Edits to a minibinder against a Cnn_1N domain-containing protein

The target was a Cnn_1N domain-containing protein from Strongyloidea, or possibly one domain of it.

Target sequence: MLMDPTIDVVGYEEVGLTEEYNEGAGPSSMPSFISSDTREVISGNMFRELKGENAYLKEQLHASVLRAKQLEGLLIQRNSQVKKLVSENLQLSMKCRKLMTFMTEEEAREAL

Starting binder: MASKEKSNKEQFKEFYKKLKSNRDEIRALRKQIREIVGGDDDTGLWDDVLDAIDEDLDDIREYIRDRF

Modelled complex:
């Protein structure tokens, strides 16, 4: 169904074009009380509705892709911020542990 | 002489406070990442980072408190 972005064209041009065969013994694929002109109008309206829905879905897909790209950029930024803070904490932890070797036990306890 | 030792103590206190502040900021960033991803799905790398930071803070506190 959707495999056919260019083949939506399969539309009503292909639809049972020669109604004479249908006049044979069996009934046509559509009720005989519906004129061939009416069938063409119905098929045209369906094609127009499908074309409109296709355009709407394409626009929604594009908007979703744009939002996904924006969220990806934000995630990359947040990851970078976390990495920076982790690096700072490693340095701060080393400084804390070094300072503790120069402090008395009482000084360290009071600093907390 | 005492003022110099207070300076080391004050530096340690400020660095330790910054460690806690950075941990809180990383937690806030994890919350923002969860909101972007759409829930409580995998933030495992950030969870591991926070666990390591919490362990480091606990080690520092335990070194000071448990010794005395």
């Amino acid at each position: 169904m959707l495999m056919d972005p260019t083949i939506d064209v399969v539309g009503y041009e292909e639809v049972g074009l020669t109604e004479e065969y249908n006049e044979g013994a069996g009934p046509s694929s559509m009720p005989s009380f519906i004129s061939s002109d009416t069938r063409e109008v119905i098929s045209g309206n369906m094609f127009r509705e499908l074309k409109g829905e296709n355009a709407y879905l394409k626009e929604q897909l594009h908007a979703s892709v744009l939002r996904a790209k924006q969220l990806e950029g934000l995630l990359i930024q947040r990851n970078s911020q976390v990495k920076k803070l982790v690096s700072e904490n490693l340095q701060l932890s080393m400084k804390c542990r070094k300072l503790m070797t120069f402090m008395t036990e009482e000084e360290a306890r009071e600093a907390l | 002489m005492a003022s110099k030792e207070k300076s080391n103590k004050e530096q340690f206190k400020e660095f330790y406070k910054k460690l806690k502040s950075n941990r809180d900021e990383i937690r806030a960033l994890r919350k923002q990442i969860r909101e972007i991803v759409g829930g409580d799905d995998d933030t495992g790398l950030w969870d591991d980072v926070l666990d390591a930071i919490d362990e480091d803070l606990d080690d520092i506190r335990e070194y000071i408190r448990d010794r005395f």

All structures and outcomes described here were predicted by computation, and none was measured in an experiment.

1. F68L changed the binder's last residue, a loop phenylalanine that rested against the target's Glu105. The variant ranked lower than the starting design, which remained the current lead. Leu68 found no lasting partner, and among other shifts, the binder's Lys9 lost its salt bridge to the target's Glu110. An aliphatic side chain may have suited this charged patch less well than a ring.

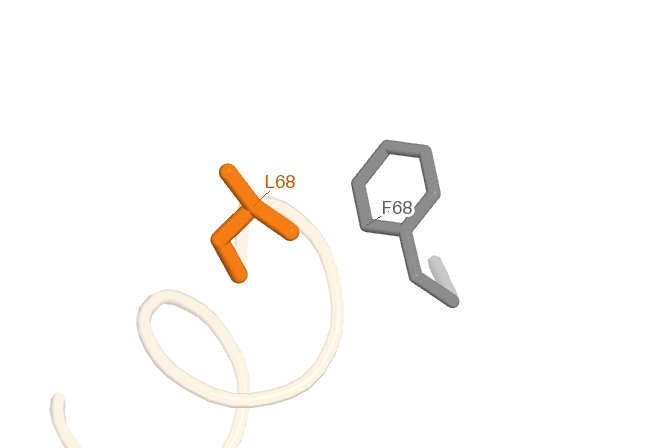
F68L, with the old binder laid onto the new pose and no target residue near enough to draw; close-ups show old side chains in gray, new ones in orange and target residues in blue. Dashes in these pictures mark polar contacts in a single prediction; the description keeps to bonds found in a majority of the models.

2. In the binder's first helix, Q11L replaced a glutamine that only grazed the target's Leu99. The ranking was essentially unchanged, and the edit was not kept. Leu11 also just brushed Leu99, so the position probably lay too far out for added hydrophobicity to matter.

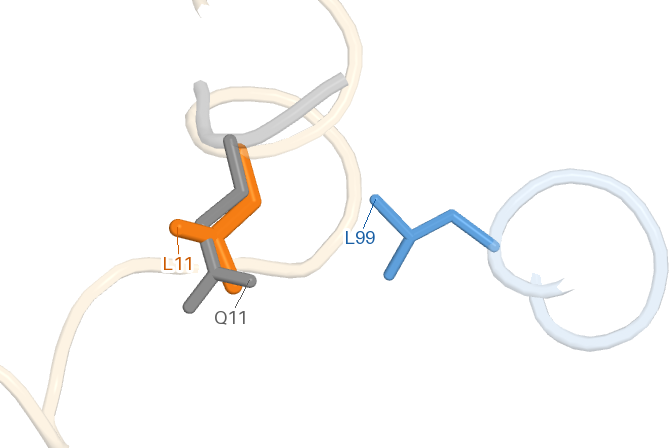
Q11L beside the target's Leu99.

3. L19A shortened a first-helix leucine that lay against the target's Asn89, Leu92 and Ser93. This variant ranked about level with the current lead, which stayed in place. Ala19 retained the Leu92 contact and a backbone hydrogen bond to Asn89. New contacts elsewhere, including the binder's Ile26 with the target's Val86, may have offset the lost packing.

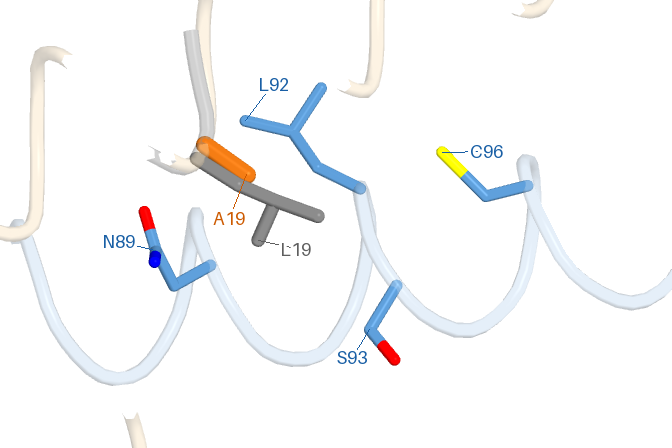
L19A with the target's Asn89, Leu92, Ser93 and Cys96.

4. F68H put histidine in place of the terminal phenylalanine that touched the target's Glu105. The variant outperformed the starting design in silico and became the current lead. His68 made a backbone hydrogen bond to Glu105, while the binder's Arg67 gained contact with Glu105 and a hydrogen bond to the backbone of the target's Met103. A polar ring may have settled this end of the binder in a way that leucine could not.

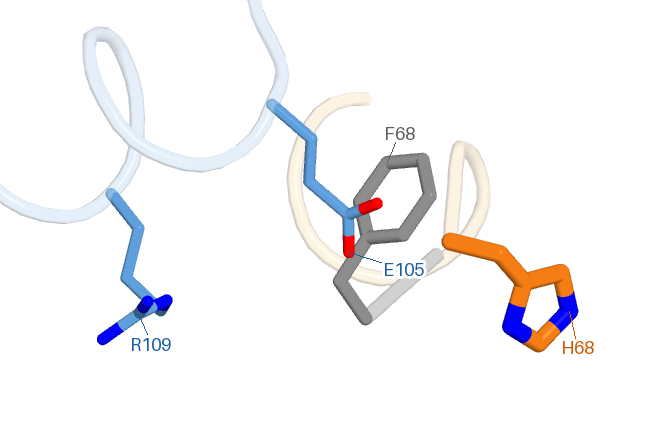
F68H near the target's Glu105 and Arg109.

5. At the end of the second helix, R67K exchanged an arginine that touched the target's Glu105 and hydrogen-bonded to the target backbone at Met100 and Met103. The edit was expected neither to help nor to hurt, and was set aside. Lys67 preserved both bonds and lay against the target's Thr104 and Glu105, suggesting that either long, basic side chain could serve.

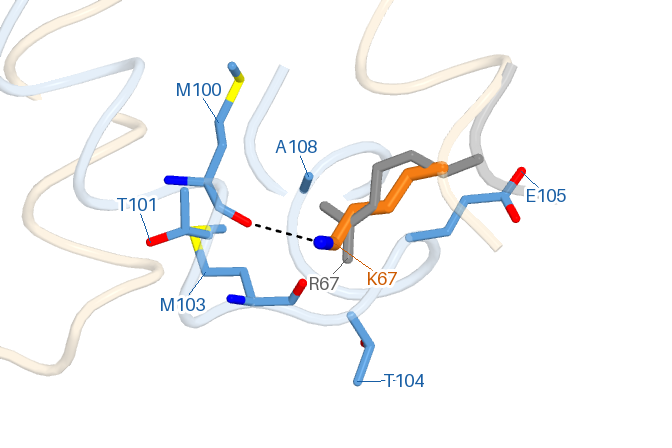
R67K among target residues including Met100, Met103, Thr104 and Glu105.

6. Y16E placed glutamate in the first helix, where tyrosine had leaned on Leu112, the last residue of the target sequence. The variant ranked far lower than the current lead and was dropped. Glu16 held no stable contact with the target, and the binder's Lys9 lost its salt bridge to the target's Glu110. A short, charged side chain was probably a poor substitute for a broad ring beside leucine.

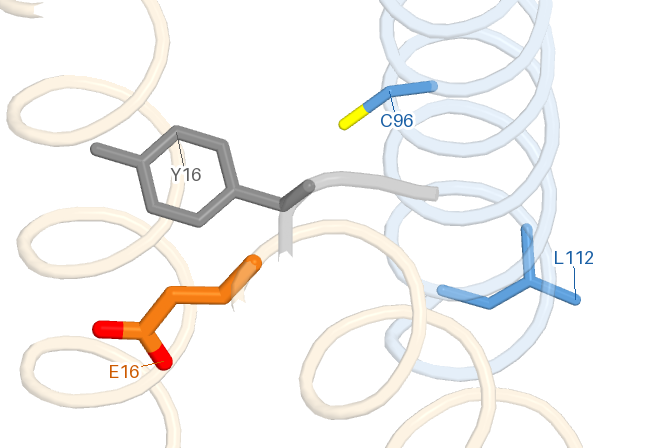
Y16E with the target's Cys96 and Leu112.

7. R61W introduced tryptophan at a second-helix arginine that scarcely reached the target's Leu112. It underperformed the current lead in silico and was discarded. Trp61 did pack against Leu112, and the binder's Lys9 gained contact with the target's Met103. These added contacts did not explain the decline.

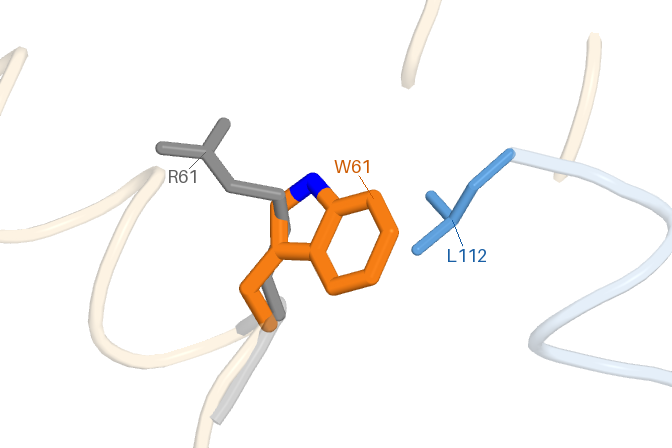
R61W beside the target's Leu112.

8. L29F enlarged a first-helix leucine that sat against the target's Gln81 and Val82. The variant ranked higher and became the current lead, now carrying both F68H and L29F. Phe29 lay against the target's Arg78 and Gln81, and nearby packing shifted: the binder's Ile26, Ile33 and Val37 picked up the target's Val82, Leu74 and Leu71, respectively, while the binder's Ile33 and Ile36 gave up other contacts. The flat ring may have offered a good surface for the long arginine and glutamine side chains.

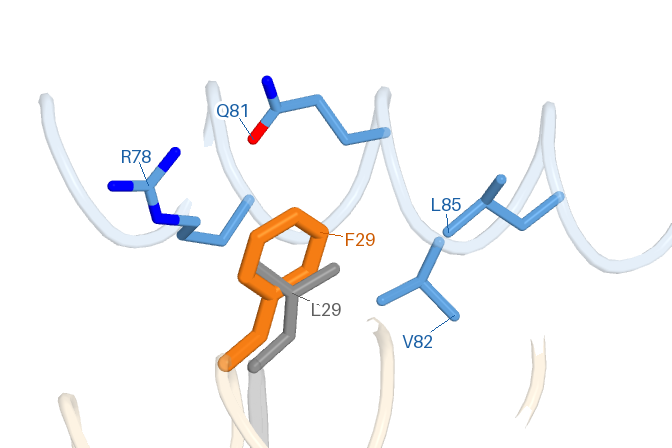
L29F with the target's Arg78, Gln81, Val82 and Leu85.

9. I60R substituted arginine for a second-helix isoleucine in contact with the target's Met100. This edit was expected to hurt greatly, so the current lead kept isoleucine. Arg60 lost the methionine contact and sat near the target's Arg97, while the binder's Trp46 lost its hydrogen bond to the target's Asn79. Repulsion between positive charges, added to lost hydrophobic packing, was the likely cause.

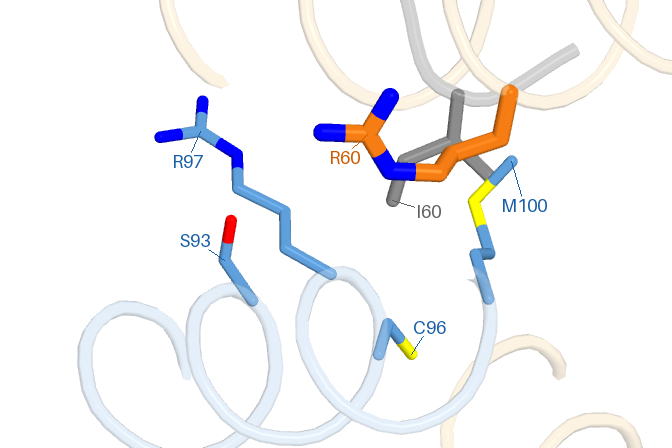
I60R with the target's Ser93, Cys96, Arg97 and Met100.

10. I64L swapped isomers at a second-helix position surrounded by the target's Met100, Ala108, Arg109 and Leu112. The ranking hardly moved, and the current lead stood. Leu64 kept all those partners except Arg109, although the binder's Phe12 lost touch with Leu112. Hydrophobic bulk seemed to matter more here than the exact branching.

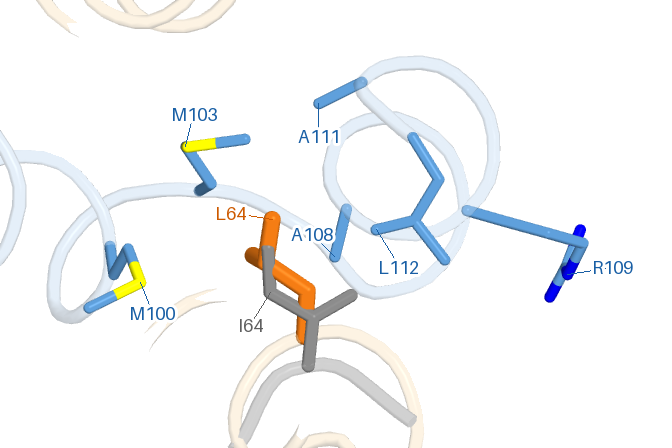
I64L among target residues including Met100, Ala108, Arg109 and Leu112.

11. D56L replaced a second-helix aspartate that formed a hydrogen bond with the target's Ser93 and a salt bridge with its Arg97. In silico, the variant underperformed the current lead by a wide margin and was not retained. Leu56 touched both residues but could make neither polar interaction, and the binder's Lys9 also lost its salt bridge. Simple packing apparently could not replace a matched charge and a hydrogen bond acceptor.

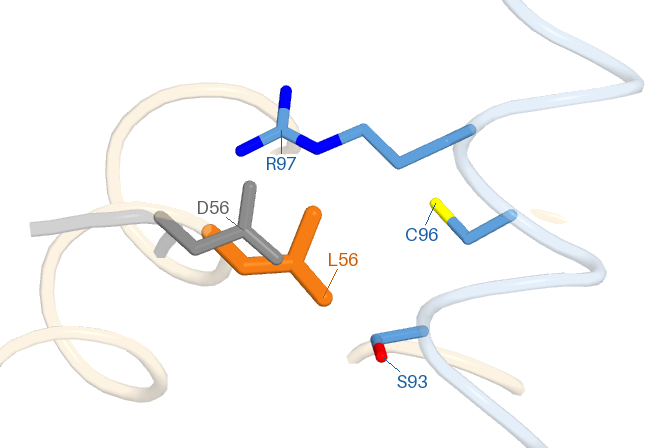
D56L with the target's Ser93, Cys96 and Arg97, the old binder laid onto the new pose.

12. Early in the first helix, K9P put proline in place of the lysine paired with the target's Glu110. The variant ranked about the same as the current lead and was not adopted. Pro9 gave up the salt bridge and rested on the target's Met103 and Glu107. Proline often disrupts helices, but may have been tolerated this close to the start of one.

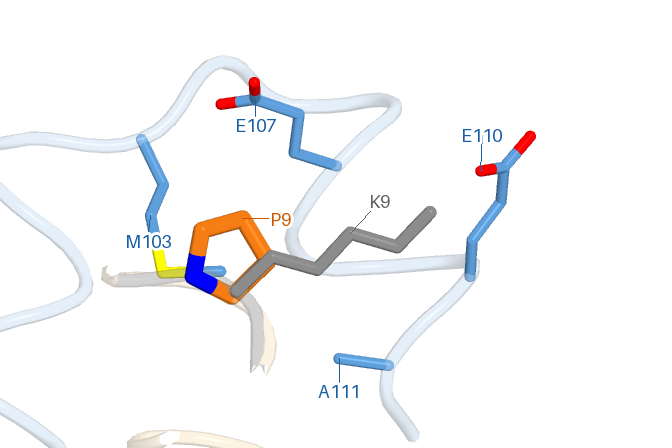
K9P with the target's Met103, Glu107, Glu110 and Ala111.

13. K9A trimmed the same lysine, the partner of the target's Glu110, to alanine. No real gain or loss was predicted, and lysine stayed. Ala9 merely skimmed the target's Met103, Glu107 and Ala111. Together with K9P, this suggested that the salt bridge was dispensable, and that its loss alone did not explain the declines with F68L, Y16E and D56L.

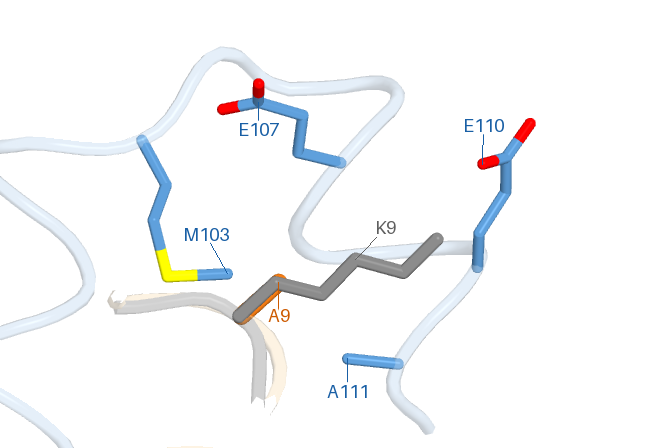
K9A with the target's Met103, Glu107, Glu110 and Ala111.

14. Y16V exchanged the tyrosine resting on the target's Leu112 for valine. The variant ranked far lower than the current lead and was rejected. Val16 still touched Leu112, but contacts shifted elsewhere, with the binder's Leu19 leaving the target's Ser93 and the binder's Trp46 leaving the target's Asn79. Hydrophobicity alone seemed insufficient, and valine's smaller size and modest helix propensity may both have contributed.

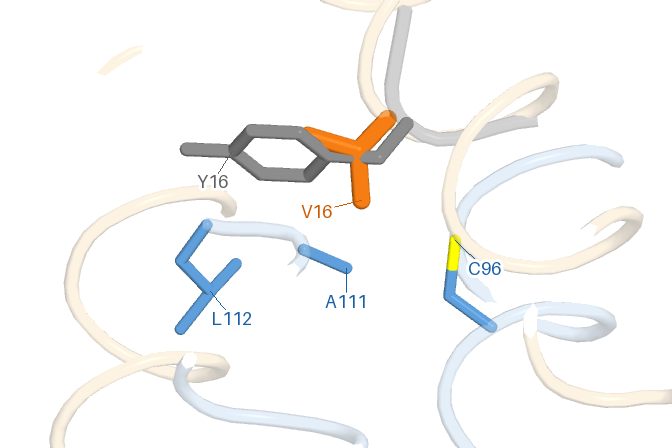
Y16V with the target's Cys96, Ala111 and Leu112.

15. D59Q altered a second-helix aspartate that made only glancing contact with the target's Arg97. The variant performed on a par with the current lead in silico and was not carried forward. Gln59 formed a hydrogen bond to Arg97, a gain perhaps balanced by the removal of a negative charge near that arginine.

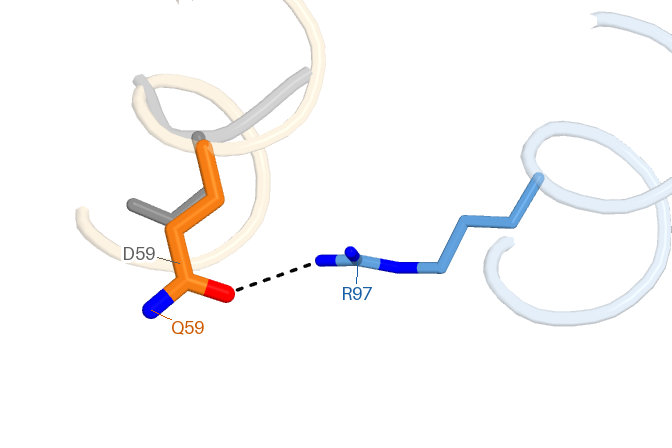
D59Q beside the target's Arg97.

16. Y16N placed asparagine where tyrosine met the target's Leu112. The edit was expected to hurt, though less severely than glutamate or valine there, and the current lead was unchanged. Asn16 only brushed the target's Cys96 and Leu112, and the binder's Leu19 and Trp46 lost the same contacts as with valine. Charged, hydrophobic and neutral polar replacements had all ranked lower, which pointed to a need for tyrosine's size or ring.

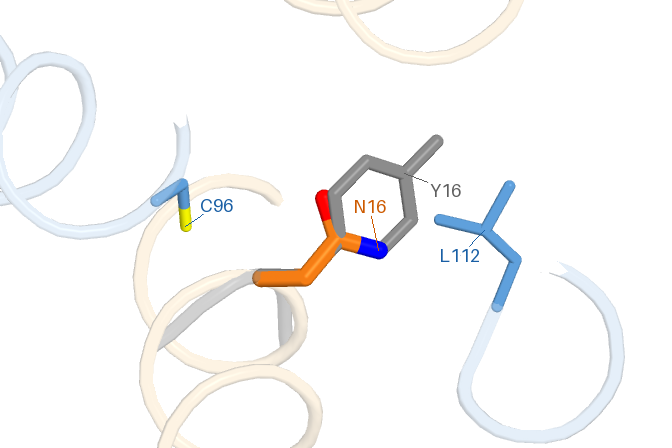
Y16N with the target's Cys96 and Leu112.

17. R67W replaced the arginine that touched the target's Glu105 and bonded to its backbone at Met100 and Met103. The ranking stayed about level, so the current lead kept arginine. Trp67 lost those bonds but spread across the target's Met100, Met103, Thr104, Glu105 and Ala108, while the binder's Ile64 and Arg65 gained backbone hydrogen bonds to the target's Arg109. The new interactions probably compensated for the old.

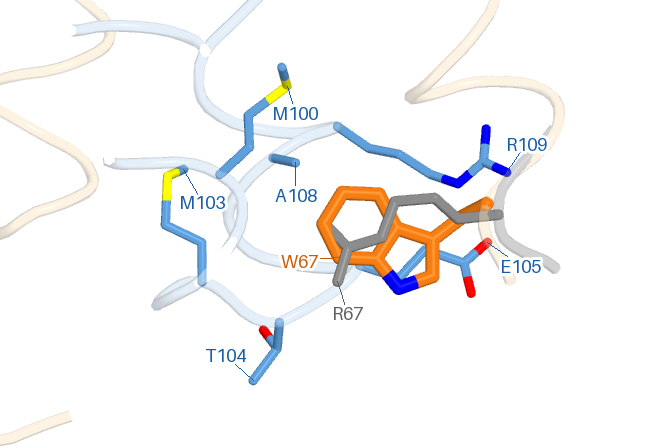
R67W with the target's Met100, Met103, Thr104, Glu105, Ala108 and Arg109.

The best design overall was variant 8, carrying L29F and F68H. It ranked far higher than the starting design, and its interface was predicted with confidence.

Final binder: MASKEKSNKEQFKEFYKKLKSNRDEIRAFRKQIREIVGGDDDTGLWDDVLDAIDEDLDDIREYIRDRH

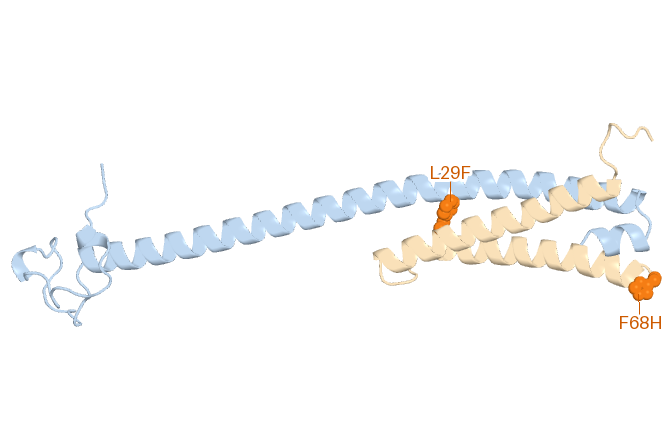
The final complex, with the target in pale blue, the binder in pale orange and the side chains changed by L29F and F68H as orange spheres.

Taken together, the predictions favored two binder helices laid along a largely hydrophobic, helical stretch of the target. On the first, Phe12 and Phe15 covered the target's surface around Leu92, Leu99 and Met100, Asn22 bonded to its Glu88 and Asn89, and Ile26, Ile33 and Val37 met its aliphatic residues, although none of these positions was edited. Among those tested, the predictions favored tyrosine at binder position 16 against the target's Leu112, and phenylalanine at 29 against its Arg78 and Gln81.

On the binder's second helix and tail, they favored aspartate at 56 for the target's Ser93 and Arg97, aliphatic side chains at 60 and 64 for its Met100, and histidine at 68 beside its Glu105 and Arg109. Binder positions 9, 11, 19, 59 and 67 tolerated the replacements tried. The changes to avoid, by these predictions, were smaller side chains at 16, leucine at 56 or 68, a positive charge at 60 and tryptophan at 61.